# Editing an antibody Fv against a VOC family protein

The target was a VOC family protein from Actinomycetota, possibly a single domain of it.

Target sequence: MASFPALTHVAVTVSDLTASIEWYTRVFGAPPVLDEDEESGSYHHAVFALGGGTMFGLHAHTGAAPSGTFDERQVGLDHIAFGCTAAELEQWRSRLDELDIAHGGIKAAAYGSGLSFRDPDNIALEFFAPPG

Starting Fv, heavy and light chains, each numbered sequentially: VH: QVQLQQSGAELVRPGTSVKVSCKASGYTFTGYYIQWIKQRPGQGLEWIGVIAPGNGVTDYNANFKGKATLTADKSSSIVYMQLSSLTSDDSAVYFCARTGDKYGMIIAYWGQGTTLTVSS VL: DVVMTQTPLSLPVSLGDQASISCSSSQSLDSGWPKSYLHWYLQKPGQSPKLLIYKASNRASGVPDRFSGSGSGTYFTLKISRVEAEDLGVYFCSQSHLLTTTFGGGTKLEIK

Folding the sequences together gives this model.
């Protein structure tokens, strides 16, 4: 039996796809590699290529506008983390400041250090550096 | 108006390296991918690789790994392609090109080309 | 590695003729996720290539309606309903998948 496969992509539903594409383009430093209606017509998606072959998707579902706001305390997604080194974590803090993106500052723990911030829909995001 | 202005023709010796530049203007430099394409005289187009200037991420055609290195200078809005260990097979016109919109990899804006001649 | 094969290599025509150029891929462009897309370019003598058709059938801005593209899977066609002198040059198909691009070998459209 083959090993369990690696995670290849995640997707989040956003309330304003145009605004979210602009925001994530600034944060990721690259535009989407794909931006079109999904083949079934159920949603429109924009896909970003990240390092290591991982992809990050933004979905706008067909029909009624999404309601509610992201809350990590509700059953579902808590947050998404992007891995980096401790030196890179300082660089990302400076970059978020340049972009005028509020963040929680670098928080250290025994298991590593994190830098938390929010997308336009309050989706919880993090840069994370393991110890050492 | 989107413009990609490439550096001038190069005449170089085998075994050396060369760095070709592509100056971008008329758009937000970090919002688009830049690709490089090789065309030997009388032959077709060969994709070399791509760079995202905003974050420096690259991807290369396997035939150009170790041959081509793509970099970007955000402060000057210039993308560079360095070709190493030059041989006569590297003699070609090299194009830089930008995608046609913010979303996707459709190549729509091409530089004028840089002719590279590798001769002893 | 996707291989794009164009036929014919050379297409002699008279002005006013209909022309048809084919492009095939070694793998279906509709399989996999995200899917791959097929595009067409024209390179006139002494010029850089110019986008004609994107995603198989969509004309780029400023491209005359005598150009049409069609196809899916592994086989794609570019048609010119009435060839004009400005249409002469080399036509390339390409496929794109995420960050990568592969070109066909080209078809030279020339006066016979």
């Amino acid at each position: 039996m083959a090993s369990f496969p690696a995670l290849t992509h995640v997707a989040v539903t956003v309330s304003d796809l145009t605004a979210s594409i602009e925001w994530y383009t600034r944060v990721f430093g690259a535009p989407p590699v794909l931006d079109e209606d999904e083949e079934s017509g159920s949603y429109h998606h924009a896909v970003f290529a990240l390092g290591g072959g991982t992809m990050f998707g933004l979905h706008a579902h067909t029909g009624a506008a999404p309601s509610g706001t992201f809350d990590e305390r509700q059953v579902g997604l808590d947050h998404i983390a992007f891995g980096c080194t401790a030196a890179e974590l300082e660089q990302w803090r400076s970059r978020l400041d340049e972009l005028d993106i509020a963040h929680g500052g670098i928080k250290a723990a025994a298991y590593g250090s994190g830098l938390s911030f929010r997308d336009p829909d309050n989706i919880a995001l993090e840069f994370f550096a393991p110890p050492g | 108006q989107v413009q990609l202005q490439q550096s001038g023709a190069e005449l170089v010796r085998p075994g050396t390296s060369v760095k070709v530049s592509c100056k971008a203007s008329g758009y937000t430099f970090t919002g688009y991918y830049i690709q490089w394409i090789k065309q030997r005289p009388g032959q077709g187009l060969e994709w070399i690789g791509v760079i995202a200037p905003g974050n420096g991420v690259t991807d290369y055609n396997a035939n150009f790994k170790g041959k081509a290195t793509l970099t970007a200078d955000k402060s000057s809005s210039i993308v560079y392609m360095q070709l190493s260990s030059l041989t006569s097979d590297d003699s070609a016109v090299y194009f830089c090109a930008r995608t046609g919109d913010k979303y996707g990899m459709i190549i729509a804006y091409w530089g004028q080309g840089t002719t590279l001649t590798v001769s002893s | 590695d996707v291989v794009m094969t164009q036929t014919p290599l050379s297409l002699p025509v008279s002005l006013g003729d209909q022309a048809s150029i084919s492009c095939s891929s070694s793998q279906s462009l509709d399989s996999g996720w995200p899917k791959s897309y097929l595009h067409w370019y024209l390179q006139k003598p002494g010029q850089s290539p110019k986008l004609l058709i994107y995603k198989a059938s969509n004309r780029a801005s400023g491209v005359p309606d005598r150009f049409s593209g069609s196809g899916s899977g592994t086989y794609f066609t570019l048609k010119i309903s009435r060839v004009e002198a400005e249409d002469l040059g080399v036509y390339f198909c390409s496929q794109s998948h995420l960050l990568t691009t592969t070109f066909g070998g080209g078809t030279k459209l020339e006066i016979k």

All structures and binding effects described here were computed with a model rather than measured.

## CDR-H1 and CDR-L1

The first step combined heavy G31->S with light P34->V. The glycine had grazed target P31, and the proline had rested against target L34 and M55. Modeling suggested that, upon these edits, the binder roughly retained its affinity. The serine brushed target T25 and P31, while the valine kept only target L34. Either edit could have masked the other, and the starting design remained the template.

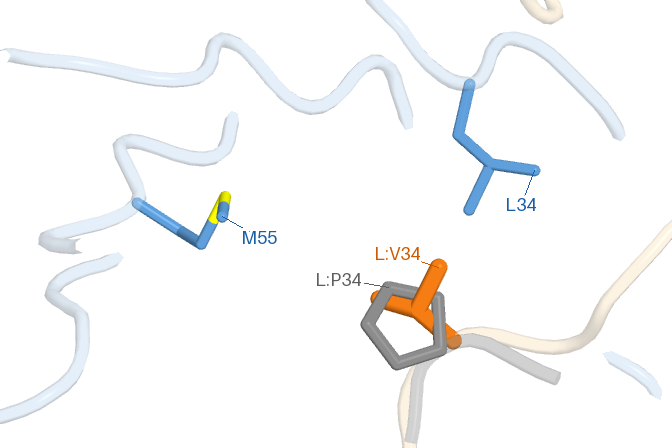
Light P34->V beside target L34 and M55, with the old side chain in gray, the new one in orange and target residues in blue. Dashes in these pictures mark polar contacts in a single prediction; a bond that most other predictions lack is treated as absent in the text.

Next came light D30->N, at a position with no steady target contact. Predicted engagement of the target intensified, and this variant became the template. The asparagine only skimmed target E39, but heavy Y33 gained a hydrogen bond to the backbone of target P31, and light L98 reached target V33. Removing a negative charge near an acidic stretch of the target may have eased repulsion.

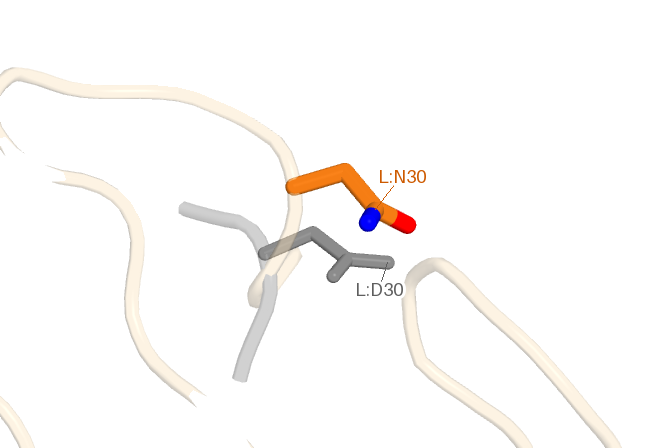
Light D30->N, with no target residue near enough to be drawn.

## CDR-L3

Light L98->Y replaced a leucine lying against target V33 and M55. Under this edit, the interface was predicted to become weaker, so the leucine stayed. The tyrosine kept both partners and added target L34, but heavy Y33 lost its backbone hydrogen bond. The ring may have fitted this nonpolar patch less well, disturbing the neighboring loops.

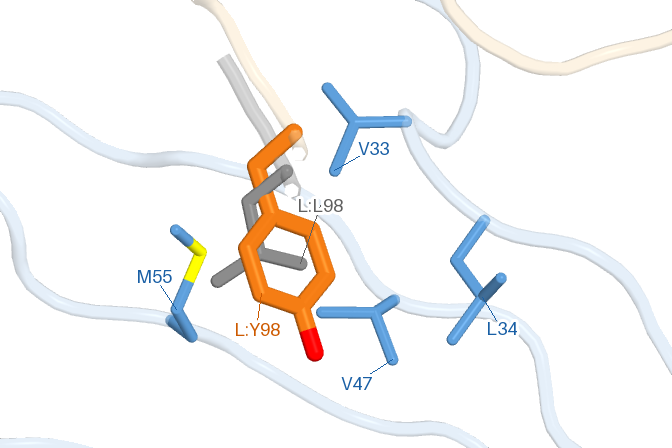
Light L98->Y with target V33, L34, V47 and M55.

One position along, light L99->D changed a leucine that touched target V33 and A49. Owing to this edit, the modeled complex weakened sharply, and the template was kept. The aspartate made no steady contact. A carboxylate is costly to strip of water, and these nonpolar partners probably offered nothing in return.

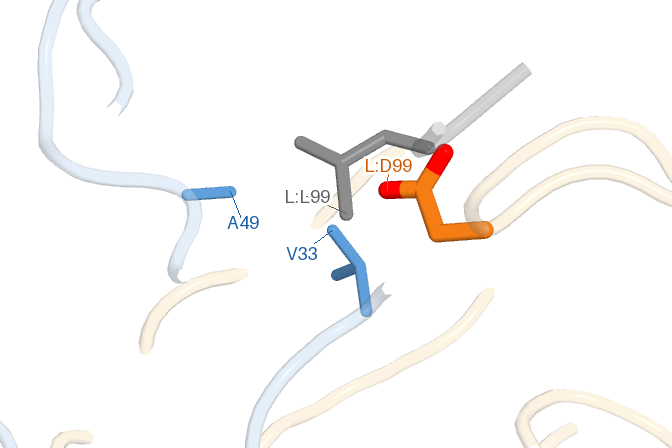
Light L99->D with target V33 and A49.

## Around target residues 28 to 36

Heavy Y33->W enlarged a residue that packed against target P31 and V33 and hydrogen-bonded to the P31 backbone. Modeling suggested that the binder lost much of its affinity, and the edit was dropped. The tryptophan preserved those interactions and added target A30 and A49, so the contacts did not explain the loss. The larger ring may have been difficult to accommodate.

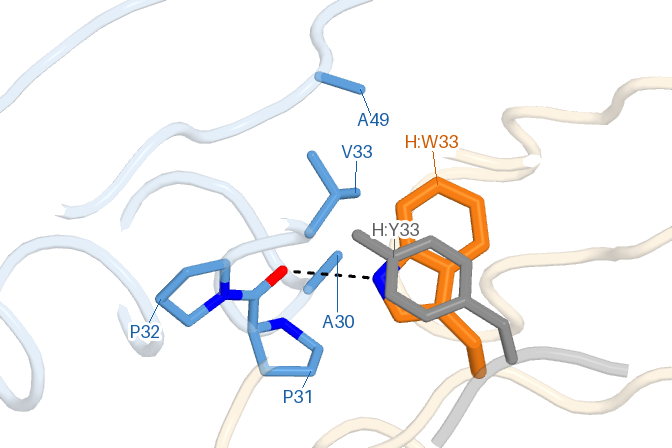
Heavy Y33->W with target A30, P31, P32, V33 and A49.

The following step, heavy Y103->S, altered a CDR-H3 tyrosine that only grazed target V33 and D35 in the template. Engagement by this variant was predicted to intensify, making it the new template. The serine settled against target D35 and hydrogen-bonded to its backbone. A defined polar interaction was probably worth more than a loosely placed ring.

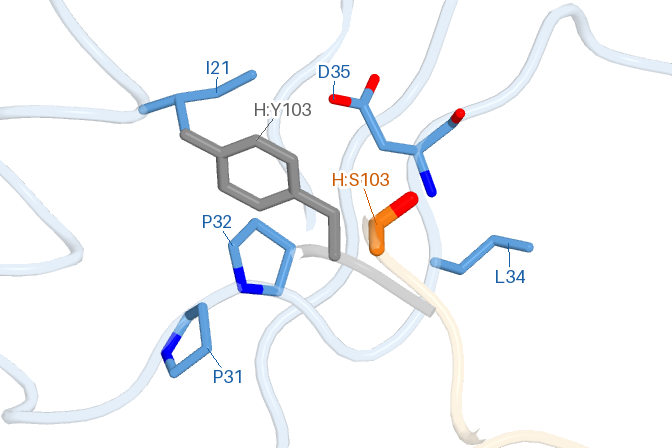
Heavy Y103->S with target I21, P31, P32, L34 and D35.

Heavy Y33->W was then paired with light L99->A. The tyrosine had held target P31 and V33, and the leucine target V33 and A49. Under these edits, the computed interface became far weaker, and neither was kept. The pose shifted: the tryptophan bonded to the backbone of target P31 and P32, the alanine scarcely reached target V33, and heavy V57 left target L50. Since the tryptophan had already fared badly alone, the alanine's share was uncertain.

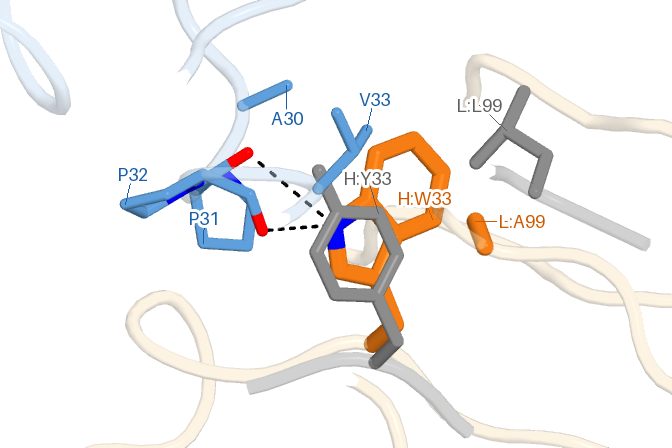
Heavy Y33->W and light L99->A with target A30, P31, P32 and V33, the old binder laid onto the new pose.

Light Y37->H changed a tyrosine that touched target L34 and E36 and hydrogen-bonded to the latter. With this edit, the complex was predicted to hold about as before, and the template stood. The histidine kept the hydrogen bond but gave up the packing, suggesting that the polar link was the more important part.

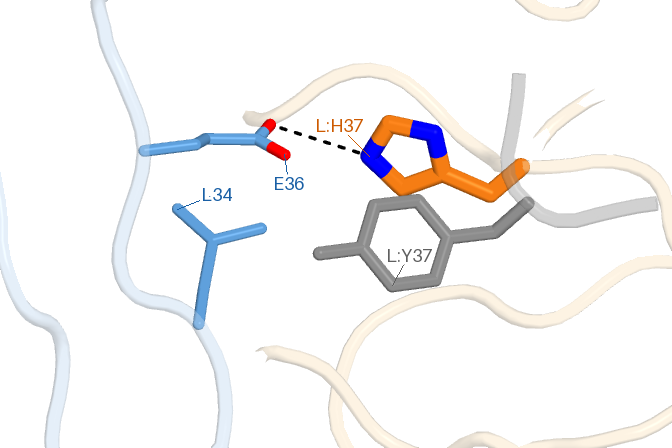
Light Y37->H with target L34 and E36.

Heavy G104->L added a side chain where glycine had skimmed target P32, V33 and L34. Modeling suggested a large loss of affinity, so the glycine stayed. The leucine packed on target P32, but heavy V57 lost target L50, and light G32 lost a backbone hydrogen bond with target E39. The loop may have needed glycine's small size or its unusual backbone freedom.

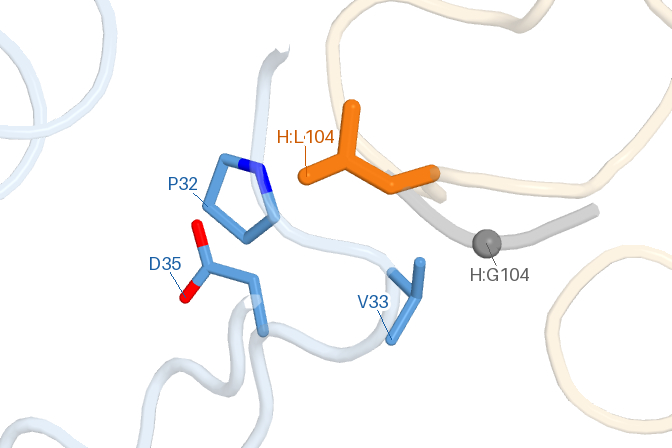
Heavy G104->L with target P32, V33 and D35.

Another step joined heavy Y33->E to heavy G54->S. The tyrosine had bonded to target P31 and packed on it and V33, while the glycine had brushed target G29. Predicted engagement waned steeply, and both edits were discarded. The model could not place this variant reliably, so no new contacts could be assigned. Putting a charge against a nonpolar surface was a plausible cause, but the serine's effect was not separated.

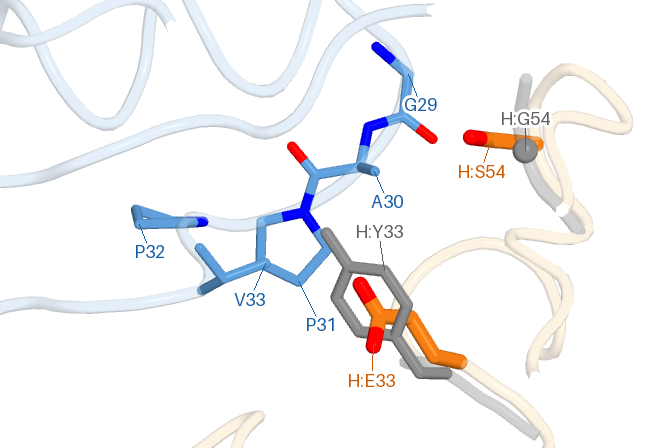
Heavy Y33->E and G54->S with target G29, A30, P31, P32 and V33, the variant laid onto the earlier design's pose.

Heavy N55->Q lengthened a CDR-H2 residue that hydrogen-bonded to the backbone of target F28 and lay against target G29. Under this edit, the interface was expected to become much weaker, and the template was unchanged. The glutamine touched target G29 and W92, but the hydrogen bond vanished and the pose moved. One extra methylene probably carried the amide past its partner.

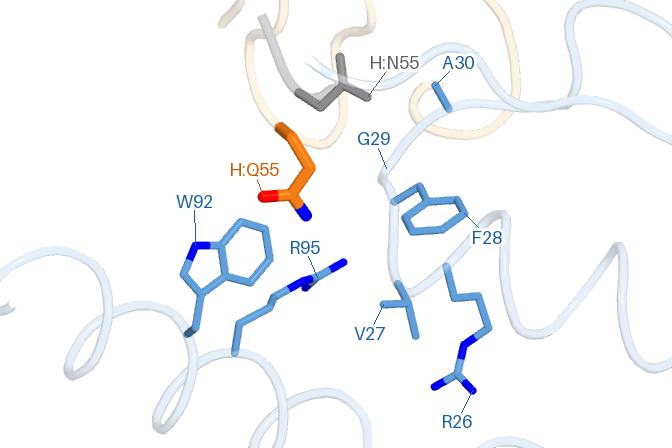
Heavy N55->Q with target R26, V27, F28, G29, A30, W92 and R95.

## The target's strands and the loops facing them

Light P34->V and light Y37->H were now tried together. In this template the proline only brushed target D37, E38 and E39, while the tyrosine touched target L34 and bonded to E36. Owing to the pair, the modeled complex strengthened, and both edits entered the template.

The valine packed on target L34 and H45, and the histidine both bonded to and packed on target E36. Light W33 traded target L34 for H9, V47 and M55. Histidine alone had changed little on the same template, so the valine apparently mattered here, perhaps by reseating CDR-L1. It had brought no gain alongside heavy G31->S, so its benefit may have depended on its surroundings.

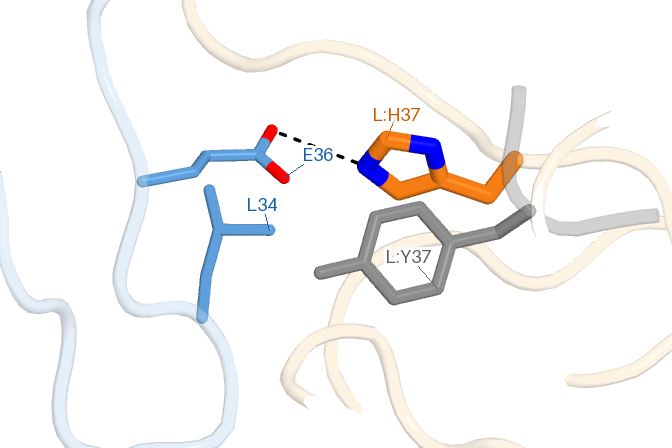
Light Y37->H with target L34 and E36.

Light L98->M revisited the leucine on target V33 and M55. Modeling suggested that affinity fell substantially, and the leucine was retained. The methionine reached target V47 and A49 as well, while heavy V57 lost target L50. As with tyrosine, touching more residues did not help, and leucine's compact, branched shape may simply have fitted better.

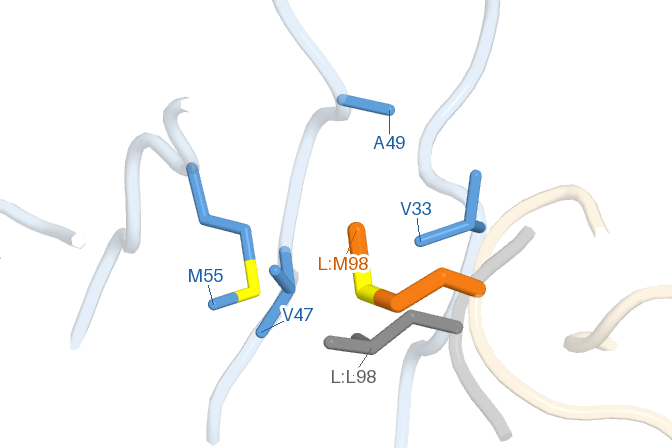
Light L98->M with target V33, V47, A49 and M55.

Heavy S103->R replaced the serine bonded to the backbone of target D35. Predicted engagement persisted essentially unchanged, so the serine stayed. The arginine formed a salt bridge with target D35 and packed on it, I21 and P32. The position evidently had room for a long side chain, and either polar link to D35 seemed to serve.

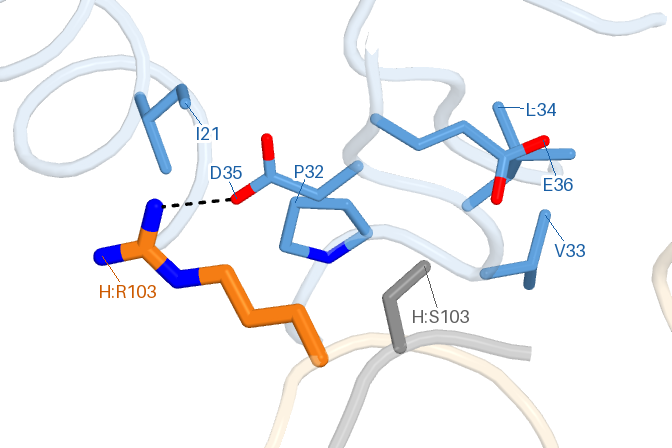
Heavy S103->R with target I21, P32, V33, L34, D35 and E36.

## The whole interface

The best design carried heavy Y103->S with light D30->N, P34->V and Y37->H. Its predicted binding was far better than that of the starting Fv, and its interface was modeled with confidence.

Final sequence: VH: QVQLQQSGAELVRPGTSVKVSCKASGYTFTGYYIQWIKQRPGQGLEWIGVIAPGNGVTDYNANFKGKATLTADKSSSIVYMQLSSLTSDDSAVYFCARTGDKSGMIIAYWGQGTTLTVSS VL: DVVMTQTPLSLPVSLGDQASISCSSSQSLNSGWVKSHLHWYLQKPGQSPKLLIYKASNRASGVPDRFSGSGSGTYFTLKISRVEAEDLGVYFCSQSHLLTTTFGGGTKLEIK

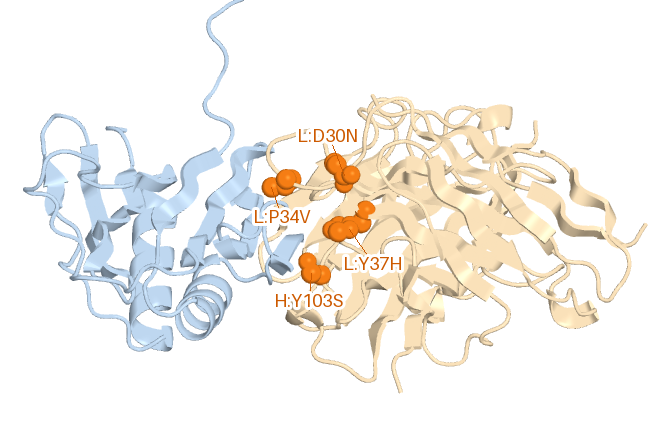
The final complex, with the target in pale blue, the binder in pale orange and side chains that differ from the start as orange spheres.

The predictions favored well-fitted nonpolar side chains over the target's strands. Leucines at light 98 and 99 covered target V33, A49 and M55, with heavy M105 also on V33. Light W33 and V34 covered target H9, L34, H45, V47 and M55, and heavy V57 met target L50.

For the target's backbone, they favored tyrosine at heavy 33 bonding to P31 and asparagine at heavy 55 bonding to F28. The acidic stretch suited polar or positive partners: serine or arginine at heavy 103 for target D35, light H37 and K55 for target E36, and neutral asparagine at light 30 beside target E39.

They disfavored negative charge at light 30 or 99, tyrosine or methionine at light 98, and extra bulk at heavy 33, 55 or 104, even when the larger residue touched more of the target.